# Reading the interface between a minibinder and a DUF982 protein

The starting design is a helical minibinder of 70 residues that lays its N-terminal loop and first two helices against a largely helical face of its target, a DUF982 domain-containing protein from Hyphomicrobiales.

Target sequence: MDFTPNVWIKDGDFSLREVVSVPDAAEFLEAWPHDRRSPFFYLAENAMQAAINGSIPVEEAREAFETFCTEAGILADEAPKD

Starting design: PPNRPKFSKDRLRTALRVLAAAPSRFRFMFESGREIVREQRAKAEAEGDEDAADIAEIEEEVDEVLEELA

In silico complex, binder last:
């Protein structure tokens, strides 16, 4: 259940993390602080589960996760590879 | 699920605005969001929260979007 394209997120001030699949996104969401779980967190969590269950395409789950990342302020446009 | 926190009406409206910008791309999120909003409305009503009426309006807006997508 690989994302195409991958989702790049900020992991600290100077680091990026690549999220490559639905299971990878689900692990990230599980670690997200409980006191920062917005409506978009739960929508992304639901979308990951639905993709795992085969209820929606991975593409839709990716969009939900990307939307969560955007609203959480952690979405990176693309990782520079210097 | 009882592990979801109670959200303010403004938080829910912001989420709706983001989804409404591309409703055909976000069909599942609208369907899932309707369930969440219904839960939030029920919580607000049970606690006598002033937001209950505003959350009910948000629920109606989500329903309207889903009807247009159908």
């Amino acid at each position: 259940m690989d994302f195409t394209p991958n989702v790049w997120i900020k992991d600290g001030d100077f680091s990026l993390r690549e999220v490559v699949s639905v299971p990878d996104a689900a692990e990230f969401l599980e670690a997200w602080p409980h006191d920062r779980r917005s409506p978009f967190f739960y929508l992304a969590e639901n979308a990951m589960q639905a993709a795992i269950n085969g209820s929606i395409p991975v593409e839709e789950a990716r969009e939900a996760f990307e939307t969560f990342c955007t609203e959480a302020g952690i979405l990176a446009d693309e990782a520079p590879k210097d | 699920p009882p592990n979801r926190p109670k959200f303010s009406k403004d938080r829910l409206r912001t989420a709706l605005r983001v989804l409404a910008a591309a409703p055909s791309r976000f069909r599942f999120m609208f369907e899932s969001g309707r369930e969440i909003v219904r839960e939030q409305r029920a919580k607000a009503e049970a606690e006598g929260d002033e937001d209950a009426a505003d959350i009910a309006e948000i629920e109606e807006e989500v329903d309207e979007v889903l009807e247009e997508l159908a």

The binder's loop gathers Arg4, Pro5 and Phe7 around the target's Tyr42, while Ala15 and Val18 in helix 1 cover the target's Phe40. Helix 2 sets Phe28, Met29, Ser32 and Ile36 along a strip that includes the target's Leu43 and Asn46. Every structure and outcome here comes from computation, with nothing measured at the bench.

## Phe7Gln

When it comes to Phe7Gln, predicted binding gets far worse than in the starting design. The phenylalanine ring lies against the target's Arg37, Ser38, Pro39 and Tyr42, and a flexible, polar glutamine is probably a poor substitute there. The mutant cannot be placed reliably on the target, so its contacts are unknown. Phe7 stays.

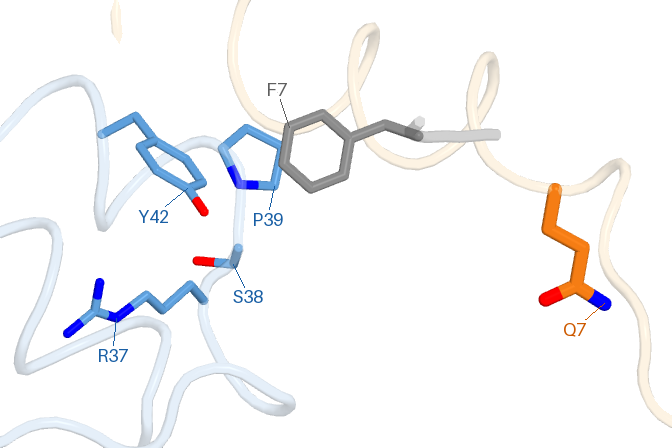
Phe7Gln, laid onto the earlier pose, with the old side chain gray, the new one orange and the target's Arg37, Ser38, Pro39 and Tyr42 blue. The close-ups each come from a single predicted structure, whose polar contacts are dashed; only those that persist from model to model count as bonds in the text.

## Arg4Met and Thr14Tyr

Carrying Arg4Met and Thr14Tyr, the binder is expected to attach far more firmly. Met4 rests on the target's Tyr42 as arginine did, but without the charge. In helix 1, where Thr14 had no steady partner, Tyr14 reaches the target's Phe40 and Glu71 and hydrogen-bonds to the latter.

Elsewhere, the binder's Leu19 meets the target's Leu43, and the target's Glu63 trades a salt bridge with binder Arg25 for contact with binder Phe26. This comparison cannot divide the credit between the mutations. Both go forward as the best design so far.

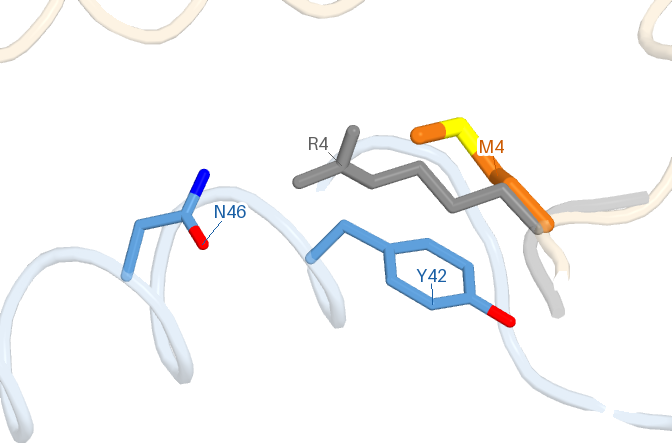
Arg4Met beside the target's Tyr42 and Asn46.

## Gly33Phe

The sequence containing Gly33Phe is predicted to bind more tightly. Glycine only grazes the target's Leu43, whereas phenylalanine settles against it. The ring plausibly fills a hydrophobic gap, and replacing glycine may also steady helix 2. Phe33 joins Met4 and Tyr14 in the best design so far.

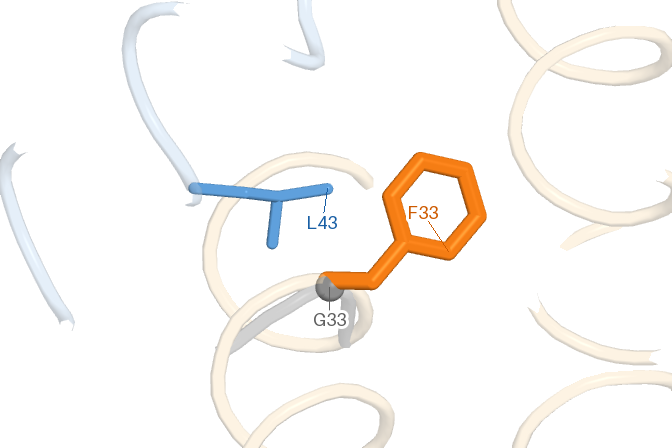
Gly33Phe beside the target's Leu43.

## Ser32Leu

The Ser32Leu mutant's modelled engagement with the target fades. Ser32, in helix 2, hydrogen-bonds to the target's Asn46. Leucine touches that residue and the target's Leu43 but cannot supply the bond, and the binder's Phe28 loses its own contact with the asparagine. The site seems to prefer a small polar partner, and serine is kept.

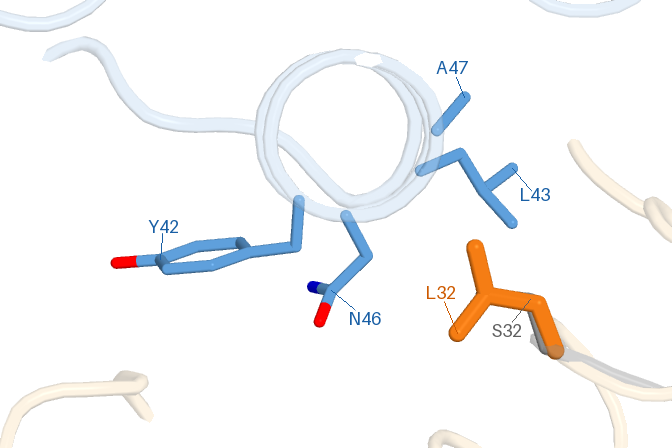
Ser32Leu with the target's Tyr42, Leu43, Asn46 and Ala47.

## Met4Phe and Tyr14Arg

What Met4Phe and Tyr14Arg do to predicted binding is weaken it sharply. Phe4 still lies on the target's Tyr42, while Arg14 forms a salt bridge with the target's Glu71 but gives up its Phe40. The binder's Phe7 and Ile36 also shed contacts. Lost aromatic packing at position 14 may be responsible, though Phe4 could share the blame. Neither is kept.

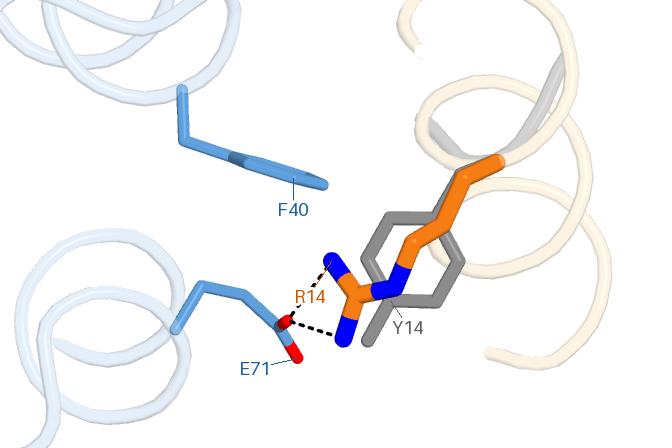
Tyr14Arg with the target's Phe40 and Glu71.

## Met29Pro

Modelling suggests that with Met29Pro the binder retains about the same affinity. Methionine leans on the target's Leu43 and Ala64, whereas proline merely brushes its Leu43 and Glu60. Proline usually disrupts helices, but may be tolerated this near the start of helix 2. With nothing gained, Met29 stays.

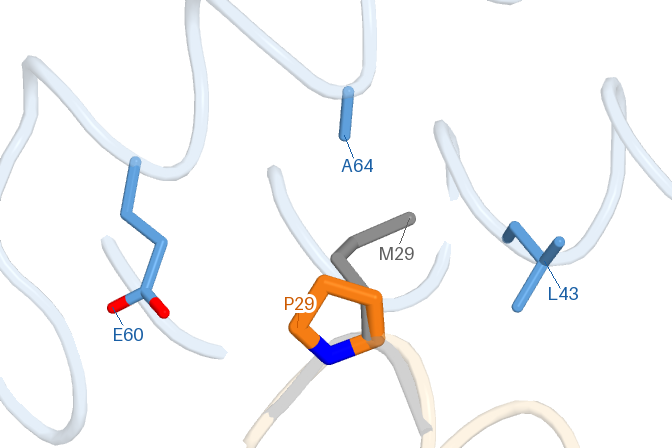
Met29Pro with the target's Leu43, Glu60 and Ala64.

## Phe28Trp and Ser32Trp

With Phe28Trp and Ser32Trp, computed binding gets worse. Phe28, in helix 2, spans the target's Asn46, Ala47, Ala50 and Ile56. Trp28 keeps part of that patch and hydrogen-bonds to the target's Glu60, while Trp32 covers the rest but loses serine's bond to the asparagine. That loss, or crowding between the large rings, could explain the drop. The pair is set aside.

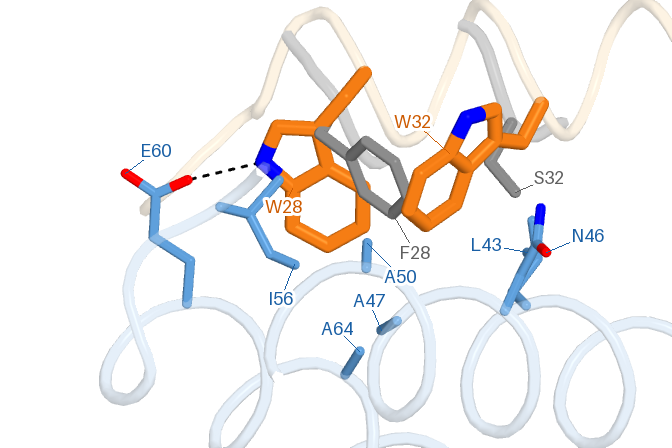
Phe28Trp and Ser32Trp among target residues including Asn46, Ala47, Ala50, Ile56 and Glu60.

## Met29Ile

Carrying Met29Ile, the binder is predicted to hold on about as firmly. The branched side chain only skims the target's Leu43, Ala47 and Ala64, suggesting again that methionine's closer fit contributes little. The mutation is not carried forward.

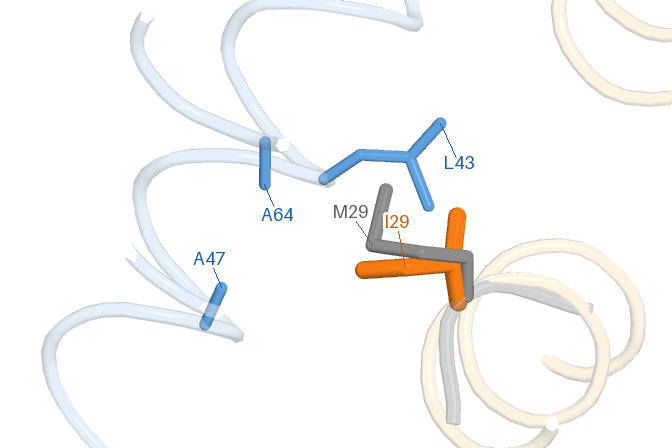
Met29Ile with the target's Leu43, Ala47 and Ala64.

## Met29Val

The sequence containing Met29Val binds with much the same predicted tightness. Valine keeps contact with the target's Leu43 but no longer reaches its Ala64, a contact that appears dispensable. The best design so far is unchanged.

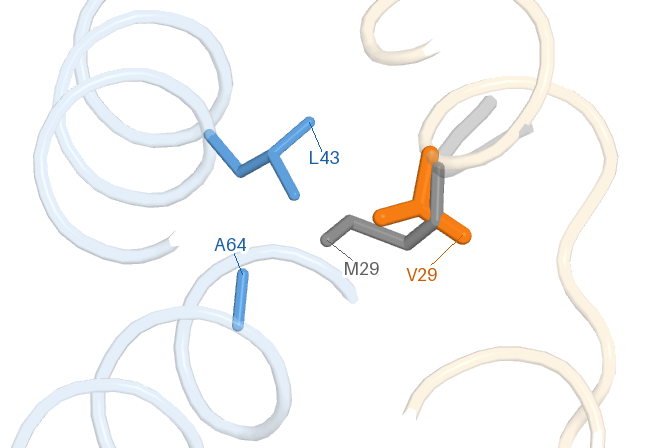
Met29Val with the target's Leu43 and Ala64.

## Phe7Ile and Met29Ala

With Phe7Ile and Met29Ala, the mutant's modelled engagement falls steeply. Ile7 holds the target's Pro39 and Tyr42 but lets go of its Arg37 and Ser38, and Ala29 scarcely reaches the target's Leu43. The target's Glu63 also swaps a hydrogen bond with binder Ser24 for a salt bridge with binder Arg25. Since position 29 has tolerated smaller residues, the missing ring at position 7 is the likelier cause, although neither mutation is tested alone. Both are dropped.

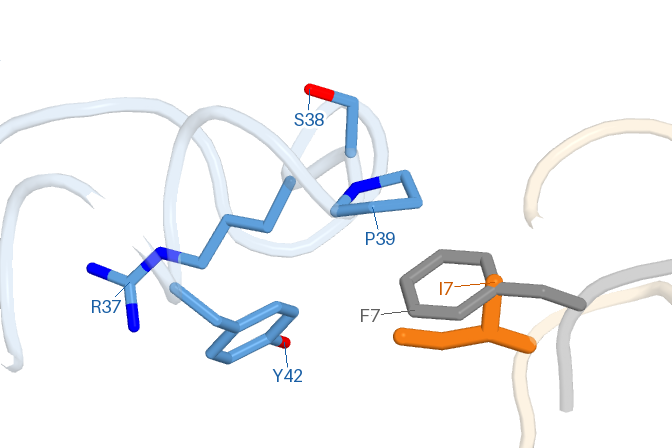
Phe7Ile with the target's Arg37, Ser38, Pro39 and Tyr42.

## Ser24Gly

Ser24Gly leaves predicted binding essentially as it is. Serine, in the loop between helices 1 and 2, hydrogen-bonds to the target's Glu63, and glycine makes no lasting contact. Competition from water may make this bond worth little. Ser24 remains.

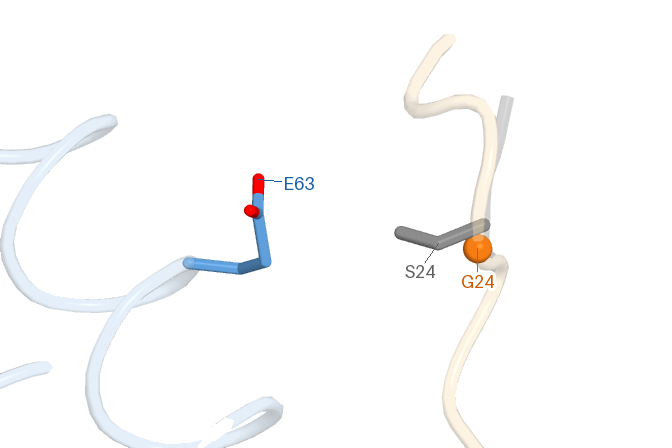
Ser24Gly beside the target's Glu63.

## Arg11Ile

Modelling suggests that the binder keeps roughly its affinity upon Arg11Ile. This helix 1 position shifts its contact from the target's Ser38 to the neighbouring Pro39, which the binder's Ala15 stops touching. The changes may simply cancel, and the mutation is not adopted.

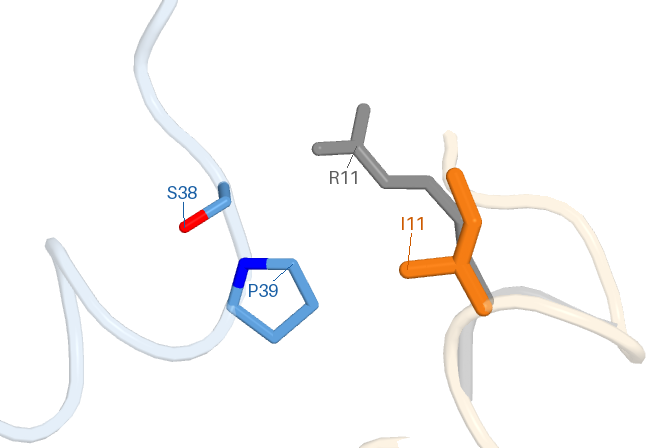
Arg11Ile with the target's Ser38 and Pro39.

## Ile36Phe

When it comes to Ile36Phe, predicted binding gets much worse. Isoleucine, in helix 2, fits against the target's Tyr42 and Leu43, while phenylalanine lies on its Pro39 and Tyr42. The binder's Phe7, Ala15 and Leu19 lose contact with the target's Arg37, Pro39 and Leu43, respectively, although binder Val18 picks up target Glu71. Such scattered losses suggest that the ring is too bulky and unseats its neighbours. Ile36 stays.

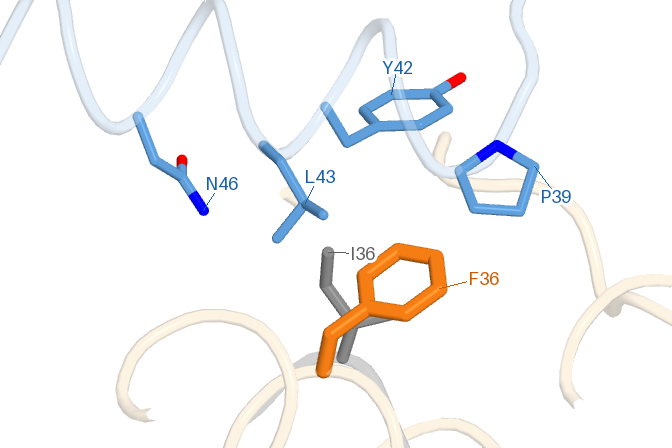
Ile36Phe with the target's Pro39, Tyr42, Leu43 and Asn46.

## Met4Arg

The Met4Arg mutant's engagement with the target is expected to fade. Restoring the starting residue isolates position 4 and shows that methionine contributes in its own right, so it is retained. Both side chains rest on the target's Tyr42, and the contacts do not explain the difference. An uncharged, hydrophobic chain may just suit the ring better.

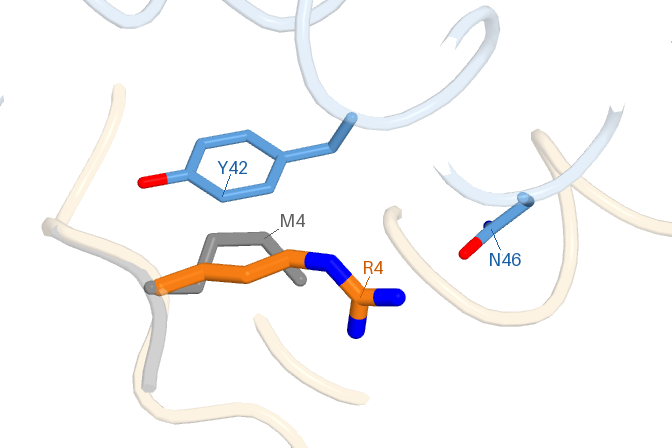
Met4Arg beside the target's Tyr42 and Asn46.

## Tyr14Asn and Ile36Trp

What Tyr14Asn and Ile36Trp do to computed binding is weaken it greatly. The short Asn14 hardly reaches the target's Phe40 and Glu71 and loses tyrosine's hydrogen bond. Trp36 leaves the target's Tyr42 and Leu43 without finding a steady partner, and contacts rearrange in both the binder's loops and helix 1. Too little reach at one site and too much bulk at the other could each contribute. Neither mutation is kept.

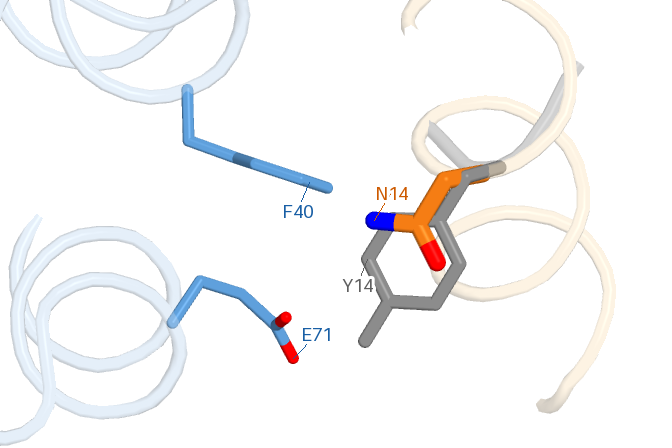
Tyr14Asn with the target's Phe40 and Glu71.

## Met29Phe and Phe33Glu

Modelling suggests that with Met29Phe and Phe33Glu the binder loses a great deal of affinity. Both original residues touch the target's Leu43, but the mutant gives no trustworthy arrangement from which to read new contacts. A carboxylate beside that leucine would probably be costly, and a ring at position 29 might add crowding. The pair is discarded.

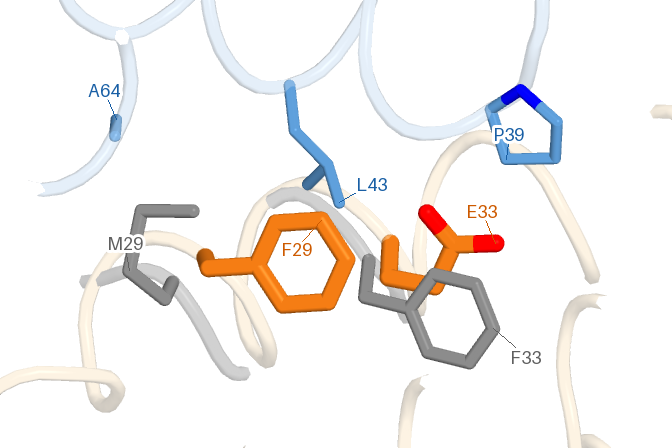
Met29Phe and Phe33Glu, laid onto the earlier pose, with the target's Pro39, Leu43 and Ala64.

## Leu19Phe

Leu19Phe makes predicted binding worse. Leucine, in helix 1, touches the target's Leu43, and phenylalanine extends to its Phe40 and Thr67 as well. However, the binder's Ala15 comes away from the target's Pro39, hinting that the larger ring nudges the helix out of place. Leu19 stays.

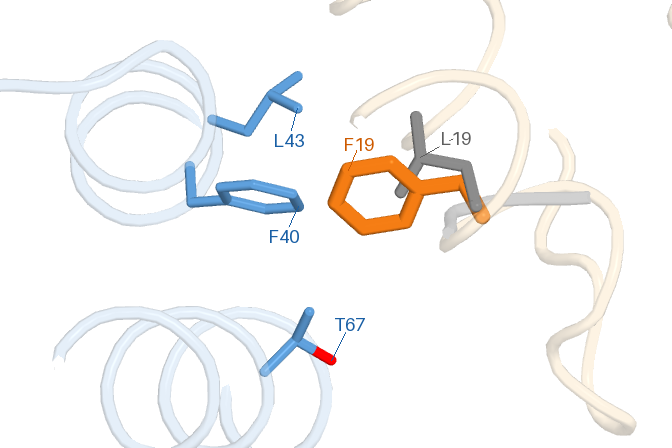
Leu19Phe with the target's Phe40, Leu43 and Thr67.

## Glu57Ala

Carrying Glu57Ala, the binder is expected to attach with about equal firmness. Neither side chain at this helix 3 position makes steady contact with the target, which fits the lack of effect. The mutation is not taken up.

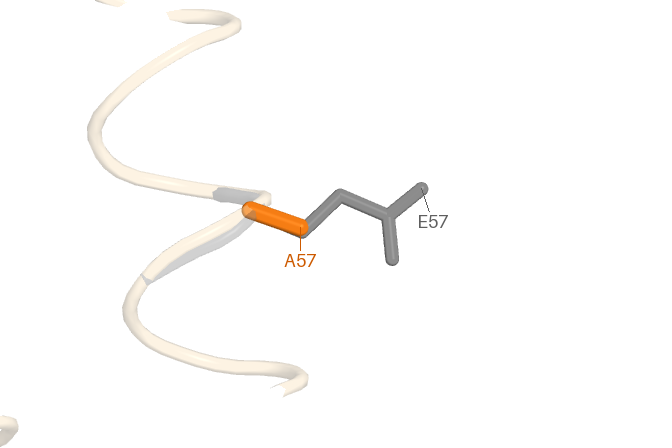
Glu57Ala, with no target residue near enough to be drawn.

## What this target wants from a binder

The best design overall carries Arg4Met, Thr14Tyr and Gly33Phe. Its interface is confidently modelled, and it is predicted to bind far better than the start.

Final design: PPNMPKFSKDRLRYALRVLAAAPSRFRFMFESFREIVREQRAKAEAEGDEDAADIAEIEEEVDEVLEELA

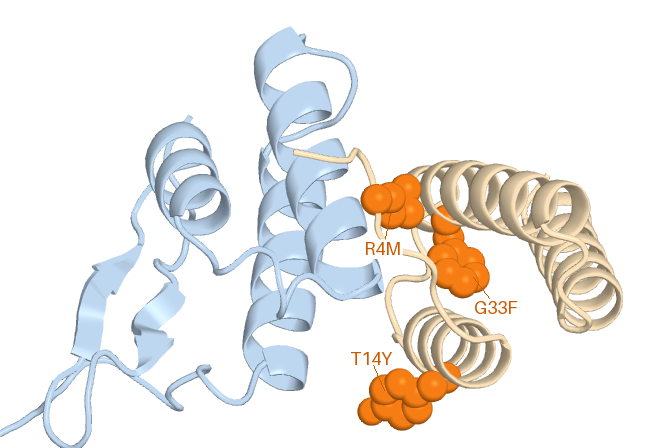
The final complex, with the target pale blue, the binder pale orange and side chains that differ from the start as orange spheres.

The predictions favor close hydrophobic cover over the target's Pro39, Phe40, Tyr42 and Leu43. On the binder, that means methionine at position 4 and aromatic rings at 7 and 33. Tyrosine appears to suit position 14, where it spans the target's Phe40 and Glu71, though it is never tested alone. Binder positions 19 and 36 do best with aliphatic leucine and isoleucine, and position 32 with a small serine that hydrogen-bonds to the target's Asn46.

Binder positions 11, 24, 29 and 57 tolerate the single substitutions tried. The predictions argue against a polar side chain at 7, against extra bulk at 19, 32 or 36 and, less certainly, against a charge at 33. A large ring seems to pay where it fills a gap, and to cost where a smaller residue already fits.